User: The target is the 6-O-methylguanine DNA methyltransferase, DNA binding domain protein, from the Terrabacteria group.

Target sequence: MDALMTFDESVYAAVRLIPRGRVATYGQIALLCGNPRASRAVGWALRRNPSPGAEIPCHRVVNREGRLAPAFAFGGPGAQRDLLEAEGVPFFADGRVDLKRCAWYGPKEGGSV

Starting minibinder: QKEKYEYRYEVLLRIRMKDGSIIWGKDPKSFSEVPDEETVEAIVKRFRELLGGKAKSITVIIVLVKVKIKQ

This is the structural model for those sequences.
């Protein structure tokens, strides 16, 4: 049965669930995918995303301190920040996302409605 | 005119196995409306059978996706 996902596919599925205006850490995505210590592997899965321009909101994933990915990861300086600010994500003056106000920790049990 | 869109529902499953591991699955069908309870139960039953009774719990996640329509 081809219904079960690989780790990379589970990362893409979990990241797709992050609502507009919210962010998740690499560690939170790793936890959702069954391996809370695999935050680096989450980062590599997102870099391997096979659907450029697909609707995987990789820009909504930040590190545990709320820092953004290097500029080259999203096609230029400030690109990730621009996407997040357009979605209403709050930032501290030092460029970190204010995780207390916008961190997403996973879907609610019993459905996504 | 321009491109038209429809919204479709897909059913994702996050599965906690009895051994503690987590796996994810997706029902291959998409739906024009939120699938009813009987449909969801049938999907869950198929996944439990697929996993040979080794699933401890299954979380159902119904997602709405926007799909381009040719007209």
């Amino acid at each position: 049965m081809d219904a079960l996902m690989t780790f990379d596919e589970s990362v893409y599925a979990a990241v797709r669930l992050i609502p507009r205006g919210r962010v998740a850490t690499y560690g939170q995505i790793a936890l959702l995918c069954g391996n809370p210590r695999a935050s680096r592997a989450v980062g590599w899965a997102l870099r391997r995303n096979p659907s450029p321009g697909a609707e995987i909101p990789c820009h909504r994933v930040v590190n545990r301190e709320g820092r953004l990915a290097p500029a080259f990861a999203f096609g230029g300086p400030g690109a990730q920040r621009d996407l997040l600010e357009a979605e209403g994500v709050p930032f501290f003056a030092d460029g970190r996302v204010d995780l207390k106000r916008c961190a997403w920790y996973g879907p609610k049990e019993g459905g996504s409605v | 005119q321009k491109e038209k869109y429809e919204y479709r529902y897909e059913v994702l499953l996050r599965i906690r196995m009895k051994d503690g591991s987590i796996i994810w699955g997706k029902d291959p069908k998409s739906f024009s409306e939120v699938p009813d309870e009987e449909t969801v139960e049938a999907i869950v039953k198929r996944f439990r059978e697929l996993l040979g009774g080794k699933a401890k719990s299954i979380t159902v996640i119904i997602v709405l996706v926007k799909v381009k329509i040719k007209q």

Advisor: All structures and binding outcomes here are computed predictions, not assay measurements.

User: Binder Ile22 rests against target Cys33 and Gly34. Should Ile22Asn be avoided?

Advisor: Yes, predicted binding drops sharply. No reliable complex emerges, perhaps because a polar amide cannot replace the hydrophobic contact. The starting design remains the reference.

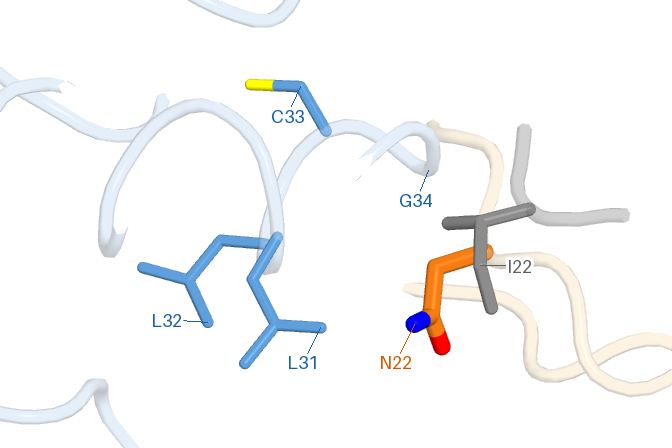
Ile22Asn near target Leu32, Cys33 and Gly34, with the old side chain gray, the new one orange and target residues blue. Each close-up shows one of several predicted models, with close polar atoms joined by dashes; the description keeps to bonds found in a majority of the models.

User: Binder Glu3, in a loop, has no lasting target contact. Does binding get worse or better with Glu3Lys?

Advisor: Most likely neither, by the predictions. The lysine also stays clear of the target, which may explain why reversing the charge matters little. It is not kept.

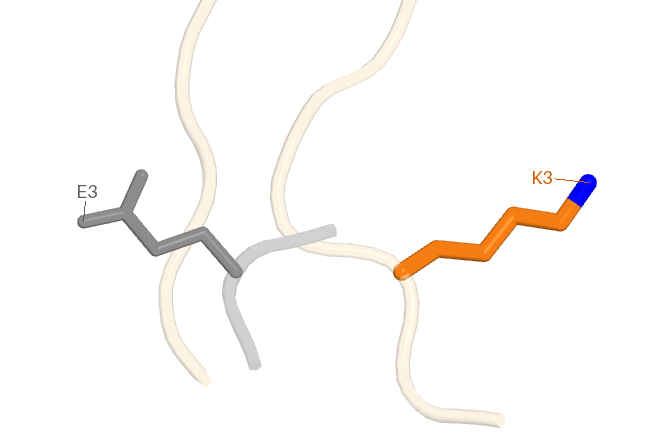
Glu3Lys, with no target residue close enough to draw.

User: Binder Trp24 contacts target Met5, Ser10, Ala13, Ala14, Leu17 and Leu32. It also pairs backbones with Met5 and hydrogen-bonds to the Leu32 backbone. Does Trp24Thr reduce affinity?

Advisor: Yes, it greatly reduces predicted affinity. The binder's placement becomes uncertain, probably because threonine is too small to cover the surface under the indole ring.

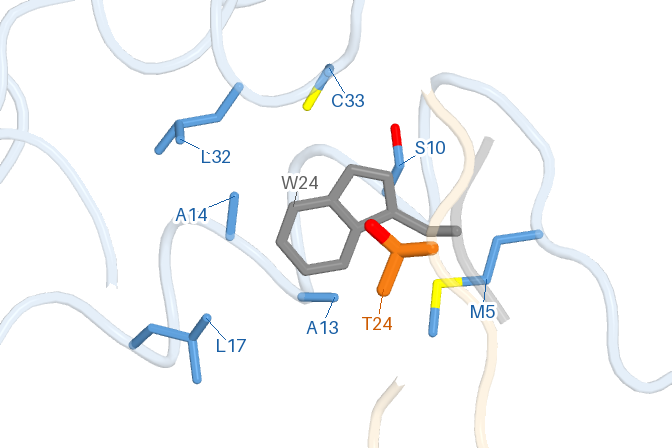
Trp24Thr among target Met5, Ala13, Leu17 and Leu32.

User: Binder Val63 grazes target Leu17. Tighter or looser binding after Val63Ile?

Advisor: Neither, really, as modelled. Isoleucine only brushes target Arg16 and Leu17, so its extra carbon seems to add little. The reference is unchanged.

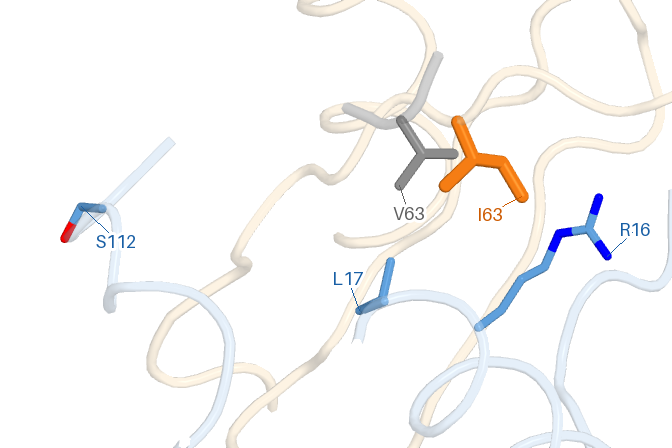
Val63Ile beside target Arg16 and Leu17.

User: Binder Ile15 skims target Leu4, binder Val60 skims target Gly110 and Gly111, and binder Trp24 fills its pocket. Give a verdict on Ile15Met/Trp24Glu/Val60Asn: tighter, looser, or same binding?

Advisor: Far looser is the prediction, with no dependable bound arrangement. A carboxylate in the tryptophan's largely nonpolar pocket is a plausible cause, though the other mutations may contribute.

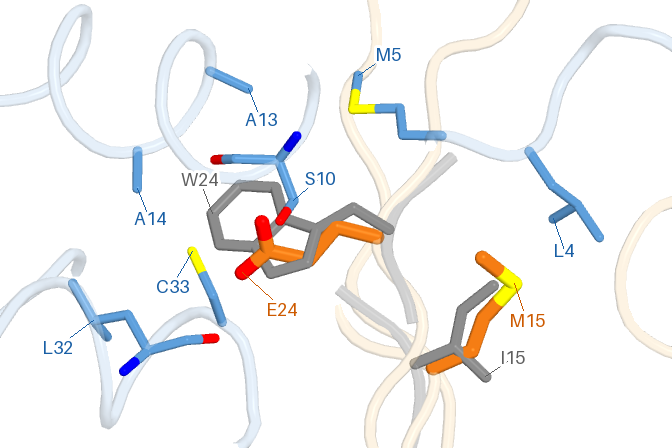
Trp24Glu and Ile15Met with target Leu4, Met5, Ala13 and Leu32.

User: Should Ile22Trp be avoided, given that this binder isoleucine lies against target Cys33 and Gly34?

Advisor: Yes, computed binding drops. Tryptophan makes only glancing contact with both, although binder Lys26 gains contact with target Met5. The site seems to suit a more compact hydrophobic side chain.

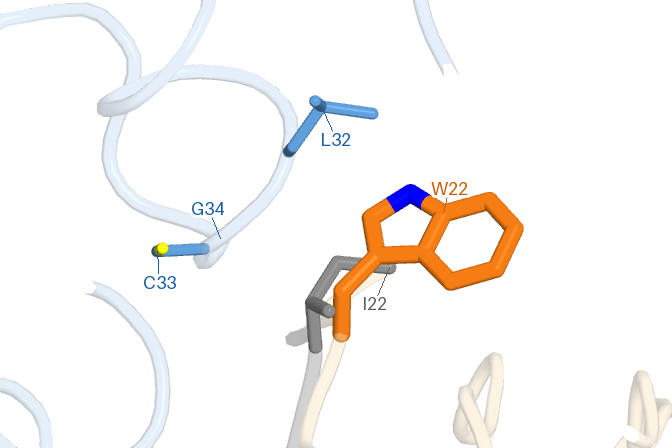
Ile22Trp beside target Leu32, Cys33 and Gly34.

User: Binder Trp24 spans the pocket between target Met5 and Leu32. Is binding worse or better with Trp24Tyr?

Advisor: Much worse, most likely: the prediction yields no convincing complex. Aromatic character alone appears insufficient, and the indole's size and hydrogen-bond geometry may both matter.

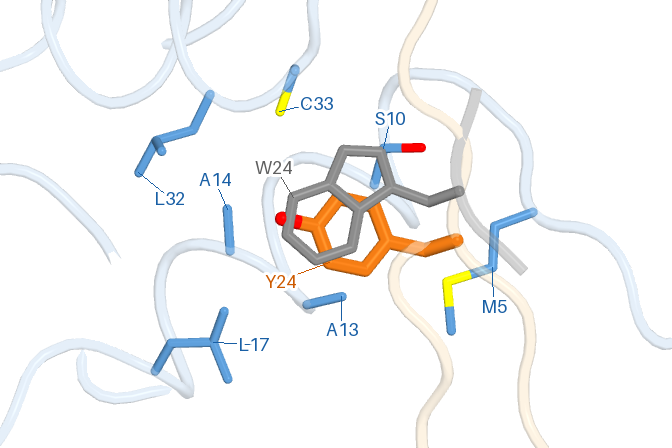
Trp24Tyr among target Met5, Ala13, Leu17 and Leu32.

User: Binder Arg14 contacts target Leu32 and hydrogen-bonds to its backbone. Binder Val60 grazes target Gly110 and Gly111, while binder Ile61 meets target Leu17 and Pro107. Does Arg14Glu/Val60Tyr/Ile61Met reduce affinity?

Advisor: Yes, modelled affinity falls steeply, and the binder cannot be placed reliably. Glutamate cannot donate arginine's hydrogen bond, but that possible cost cannot be separated from the other changes.

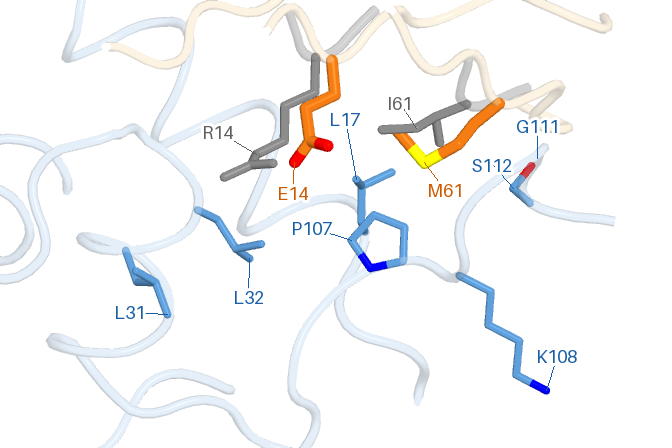
Ile61Met and Arg14Glu with target Leu17, Leu32 and Pro107.

User: Binder Arg14 holds target Leu32, binder Val40 has no stable contact, and binder Val63 brushes target Leu17. Tighter or looser after Arg14Phe/Val40Leu/Val63Ile?

Advisor: Tighter, as predicted by the computation, and this design becomes the reference. The binder shifts: its Phe14 lies on target Leu32 and Pro107, while its Leu40 stays off the interface. Target Arg16 gains contact with binder Ile63 and a hydrogen bond to the backbone of binder Leu64. Binder Ile22 leaves target Cys33 and Gly34, and binder Trp24 loses its packing against target Leu32. The phenyl ring plausibly suits its nonpolar neighbours, but this design alone cannot assign credit.

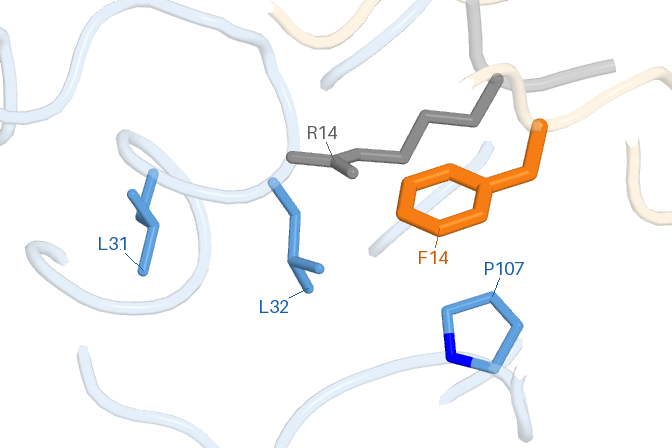
Arg14Phe beside target Leu31, Leu32 and Pro107.

User: Binder Ser57 lightly touches target Glu109 and Gly110. What is the verdict on Ser57Arg: tighter, looser, or the same?

Advisor: Tighter in the predictions, so it joins the reference. Binder Arg57 and Phe14 both now lean on target Glu109. A longer, positive side chain probably complements that acidic residue.

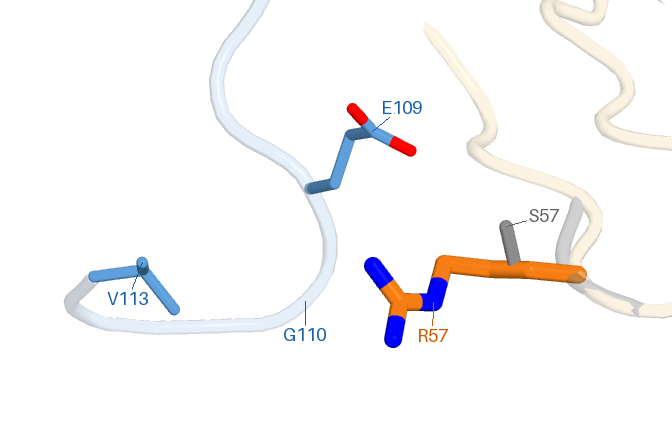
Ser57Arg near target Glu109 and Gly110.

User: Binder Arg57 now lies against target Glu109. Should Arg57Asn be avoided?

Advisor: Yes, expected binding drops. Asparagine only skims target Glu109 and Gly110, while binder Phe14 loses target Glu109 and binder Pro28 loses target Met1. Like serine, it probably lacks the reach and charge.

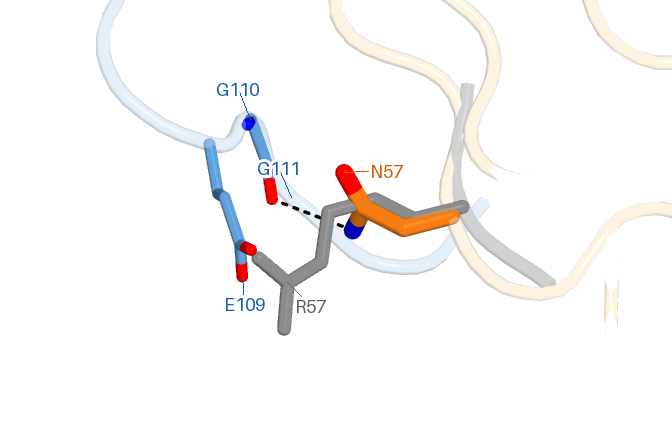
Arg57Asn near target Glu109, Gly110 and Gly111.

User: Binder Phe14 covers target Leu32, Pro107 and Glu109, and binder Arg16 forms a salt bridge with that glutamate. Binder Lys26 touches target Met5 and pairs backbones with target Ala3. Is binding worse or better with Phe14His/Arg16Tyr/Lys26Ala?

Advisor: Most likely far worse, as computed. Histidine hydrogen-bonds to the target Leu32 backbone but loses the packing, tyrosine makes no lasting contact, and alanine keeps only the backbone pairing. Losing nonpolar contact and the salt bridge could both matter.

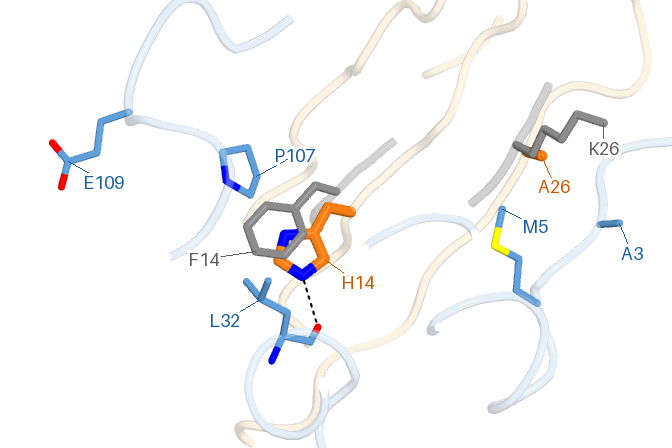
Lys26Ala and Phe14His with target Ala3, Met5, Leu32 and Pro107.

User: Binder Ile22 now contacts target Leu32. Binder Gly25 grazes target Ala3, Leu4 and Met5, and binder Lys66 grazes target Gly53. Does Ile22Met/Gly25Ser/Lys66His reduce affinity?

Advisor: Yes, predicted affinity is much lower. Methionine reaches target Leu31 and Leu32, serine hydrogen-bonds to the target Ala3 backbone, and histidine brushes target Glu55. However, binder Phe14 and Pro28 lose target Glu109 and Met1, respectively. The local gains may disturb the wider fit, with no single mutation clearly responsible.

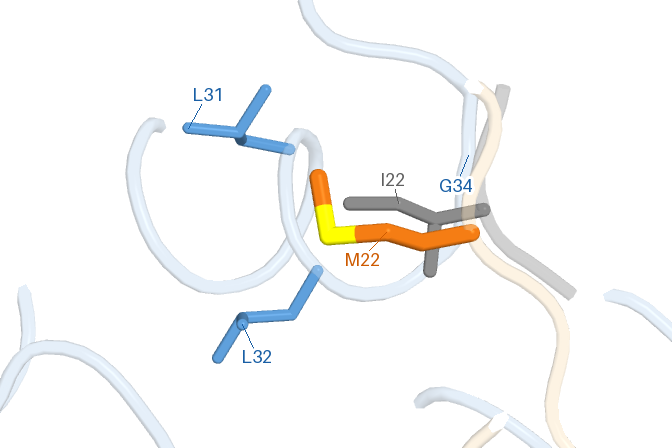
Ile22Met beside target Leu31, Leu32 and Gly34.

User: Binder Phe14 and Arg57 share target Glu109, and binder Thr59 skims target Lys108 and Glu109. Tighter or looser after Phe14Lys/Arg57Lys/Thr59His?

Advisor: Much looser, as modelled, with no trustworthy placement. Positive charge near the glutamate seems insufficient by itself. Losing the phenyl ring is one possible cause among these changes.

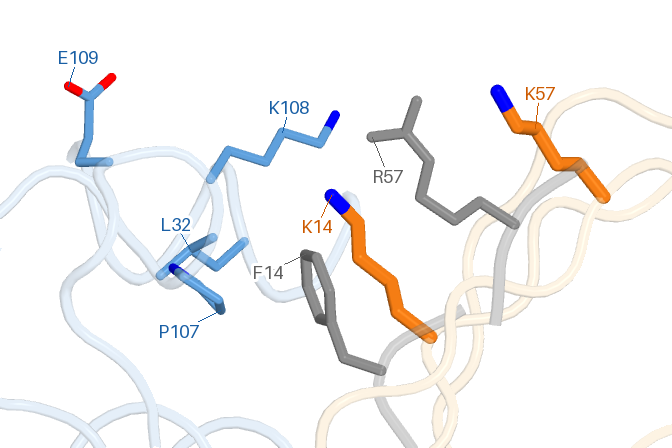
Phe14Lys and Arg57Lys with target Leu32, Pro107 and Glu109.

User: Binder Phe14 sits against target Leu32, Pro107 and Glu109. Give a verdict on the reversion Phe14Arg: tighter, looser, or the same?

Advisor: Far looser, by prediction. Arginine recovers its original contacts with target Leu32, and binder Ile22 and Trp24 regain their earlier packing. But position 14 loses target Pro107 and Glu109, binder Arg16 packs less against that glutamate, and binder Ile63 loses target Arg16. This isolates the phenylalanine's value, which probably comes from bridging target Leu32 and the Pro107 loop.

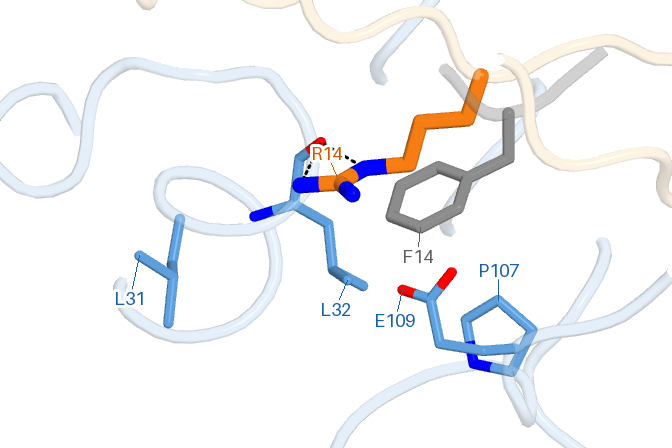
Phe14Arg beside target Leu32, Pro107 and Glu109.

User: Binder Phe14 spans that same patch, binder Ser32 has no steady partner, and binder Ile63 contacts target Arg16. Should Phe14Trp/Ser32Glu/Ile63Val be avoided?

Advisor: Yes, predicted binding drops. Tryptophan keeps the ring's contacts and adds a hydrogen bond to the target Leu32 backbone, while binder Thr59 gains one to the target Gly110 backbone. The new glutamate stays unengaged, and valine only grazes target Arg16 and Leu17. These mixed changes do not clearly explain the decline.

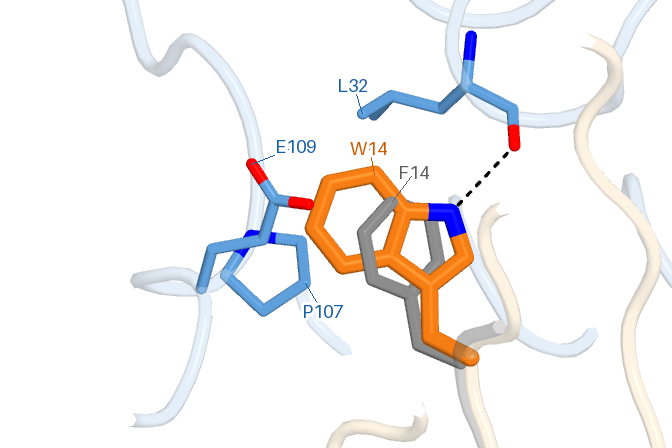
Phe14Trp beside target Leu32, Pro107 and Glu109.

User: Does binding get worse or better when Phe14Thr replaces the binder's ring on target Leu32, Pro107 and Glu109?

Advisor: Much worse is the expectation. Threonine makes no lasting contact, binder Arg16 loses its salt bridge to target Glu109, and binder Pro28 leaves target Met1. The ring may therefore support other contacts as well as its own.

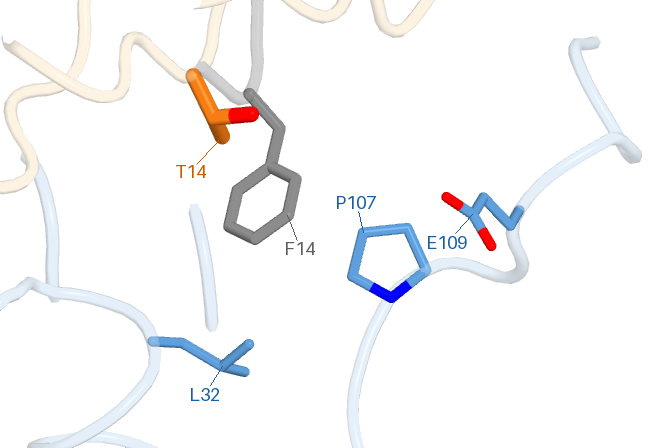
Phe14Thr with target Leu32, Pro107 and Glu109.

User: Binder Gly25 lightly touches target Ala3, Leu4 and Met5. Does Gly25Ile reduce affinity?

Advisor: Yes, computed affinity falls greatly. Isoleucine contacts target Ala3, but binder Trp24 loses target Leu17, and binder Phe14 and Arg16 lose packing against target Glu109. Bulk between the backbone-paired residues probably displaces the binder, which would also fit the design containing Gly25Ser.

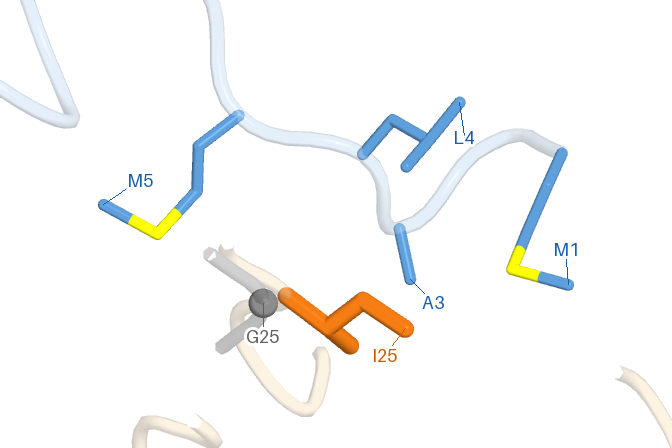
Gly25Ile beside target Ala3, Leu4 and Met5.

User: Binder Leu50 contacts target Leu4, binder Ile61 meets target Leu17 and Pro107, and binder Phe14 covers the target Leu32 patch. Tighter or looser after Phe14Lys/Leu50Ala/Ile61Ala?

Advisor: Far looser in the predictions, with no well-defined complex. Removing hydrophobic surface at several sites is the likely reason, though each mutation's share is unknown.

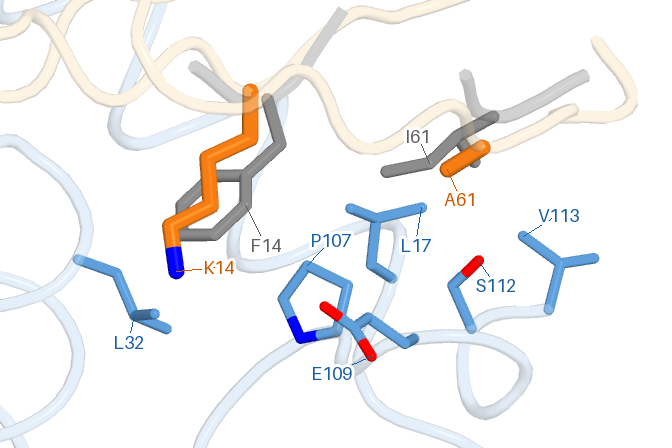
Phe14Lys and Ile61Ala with target Leu17, Leu32 and Pro107.

User: Which design is best overall?

Advisor: The reference carrying Arg14Phe/Val40Leu/Ser57Arg/Val63Ile. It is predicted to bind far better than the start, with a confidently modelled interface.

Final sequence: QKEKYEYRYEVLLFIRMKDGSIIWGKDPKSFSEVPDEETLEAIVKRFRELLGGKAKRITVIIILVKVKIKQ

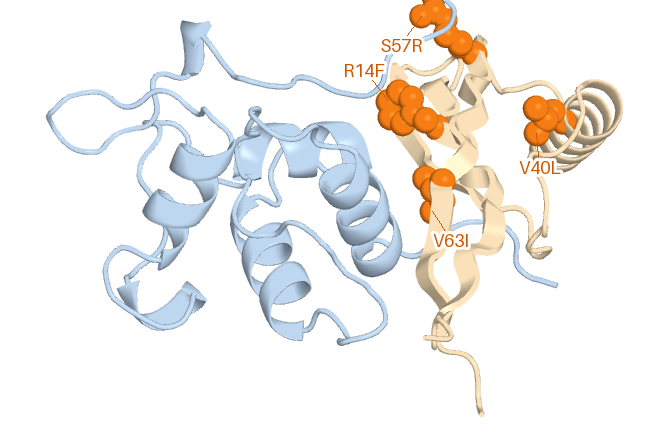
The final complex, with the target pale blue, the binder pale orange and side chains that differ from the start as orange spheres.

User: What does this target want from a binder?

Advisor: The predictions favor a binder strand that pairs backbones with target Ala3 and Met5, keeps glycine at 25, and sets Trp24 against target Met5, Ser10, Ala13, Ala14 and Leu17. They also favor phenylalanine at binder position 14, across target Leu32 and Pro107, and arginines at binder positions 16 and 57 beside target Glu109.

Hydrophobic side chains complete the modelled interface: binder Ile22 on target Leu32, binder Ile23, Phe47 and Leu50 around target Leu4, binder Ile61 on target Leu17 and Pro107, and binder Ile63 on target Arg16. Most of these are not examined singly.

On the binder, the predictions argue against replacing Trp24, even with tyrosine, and against polar or charged residues at 14, polar or oversized ones at 22, bulk at 25, and short neutral ones at 57.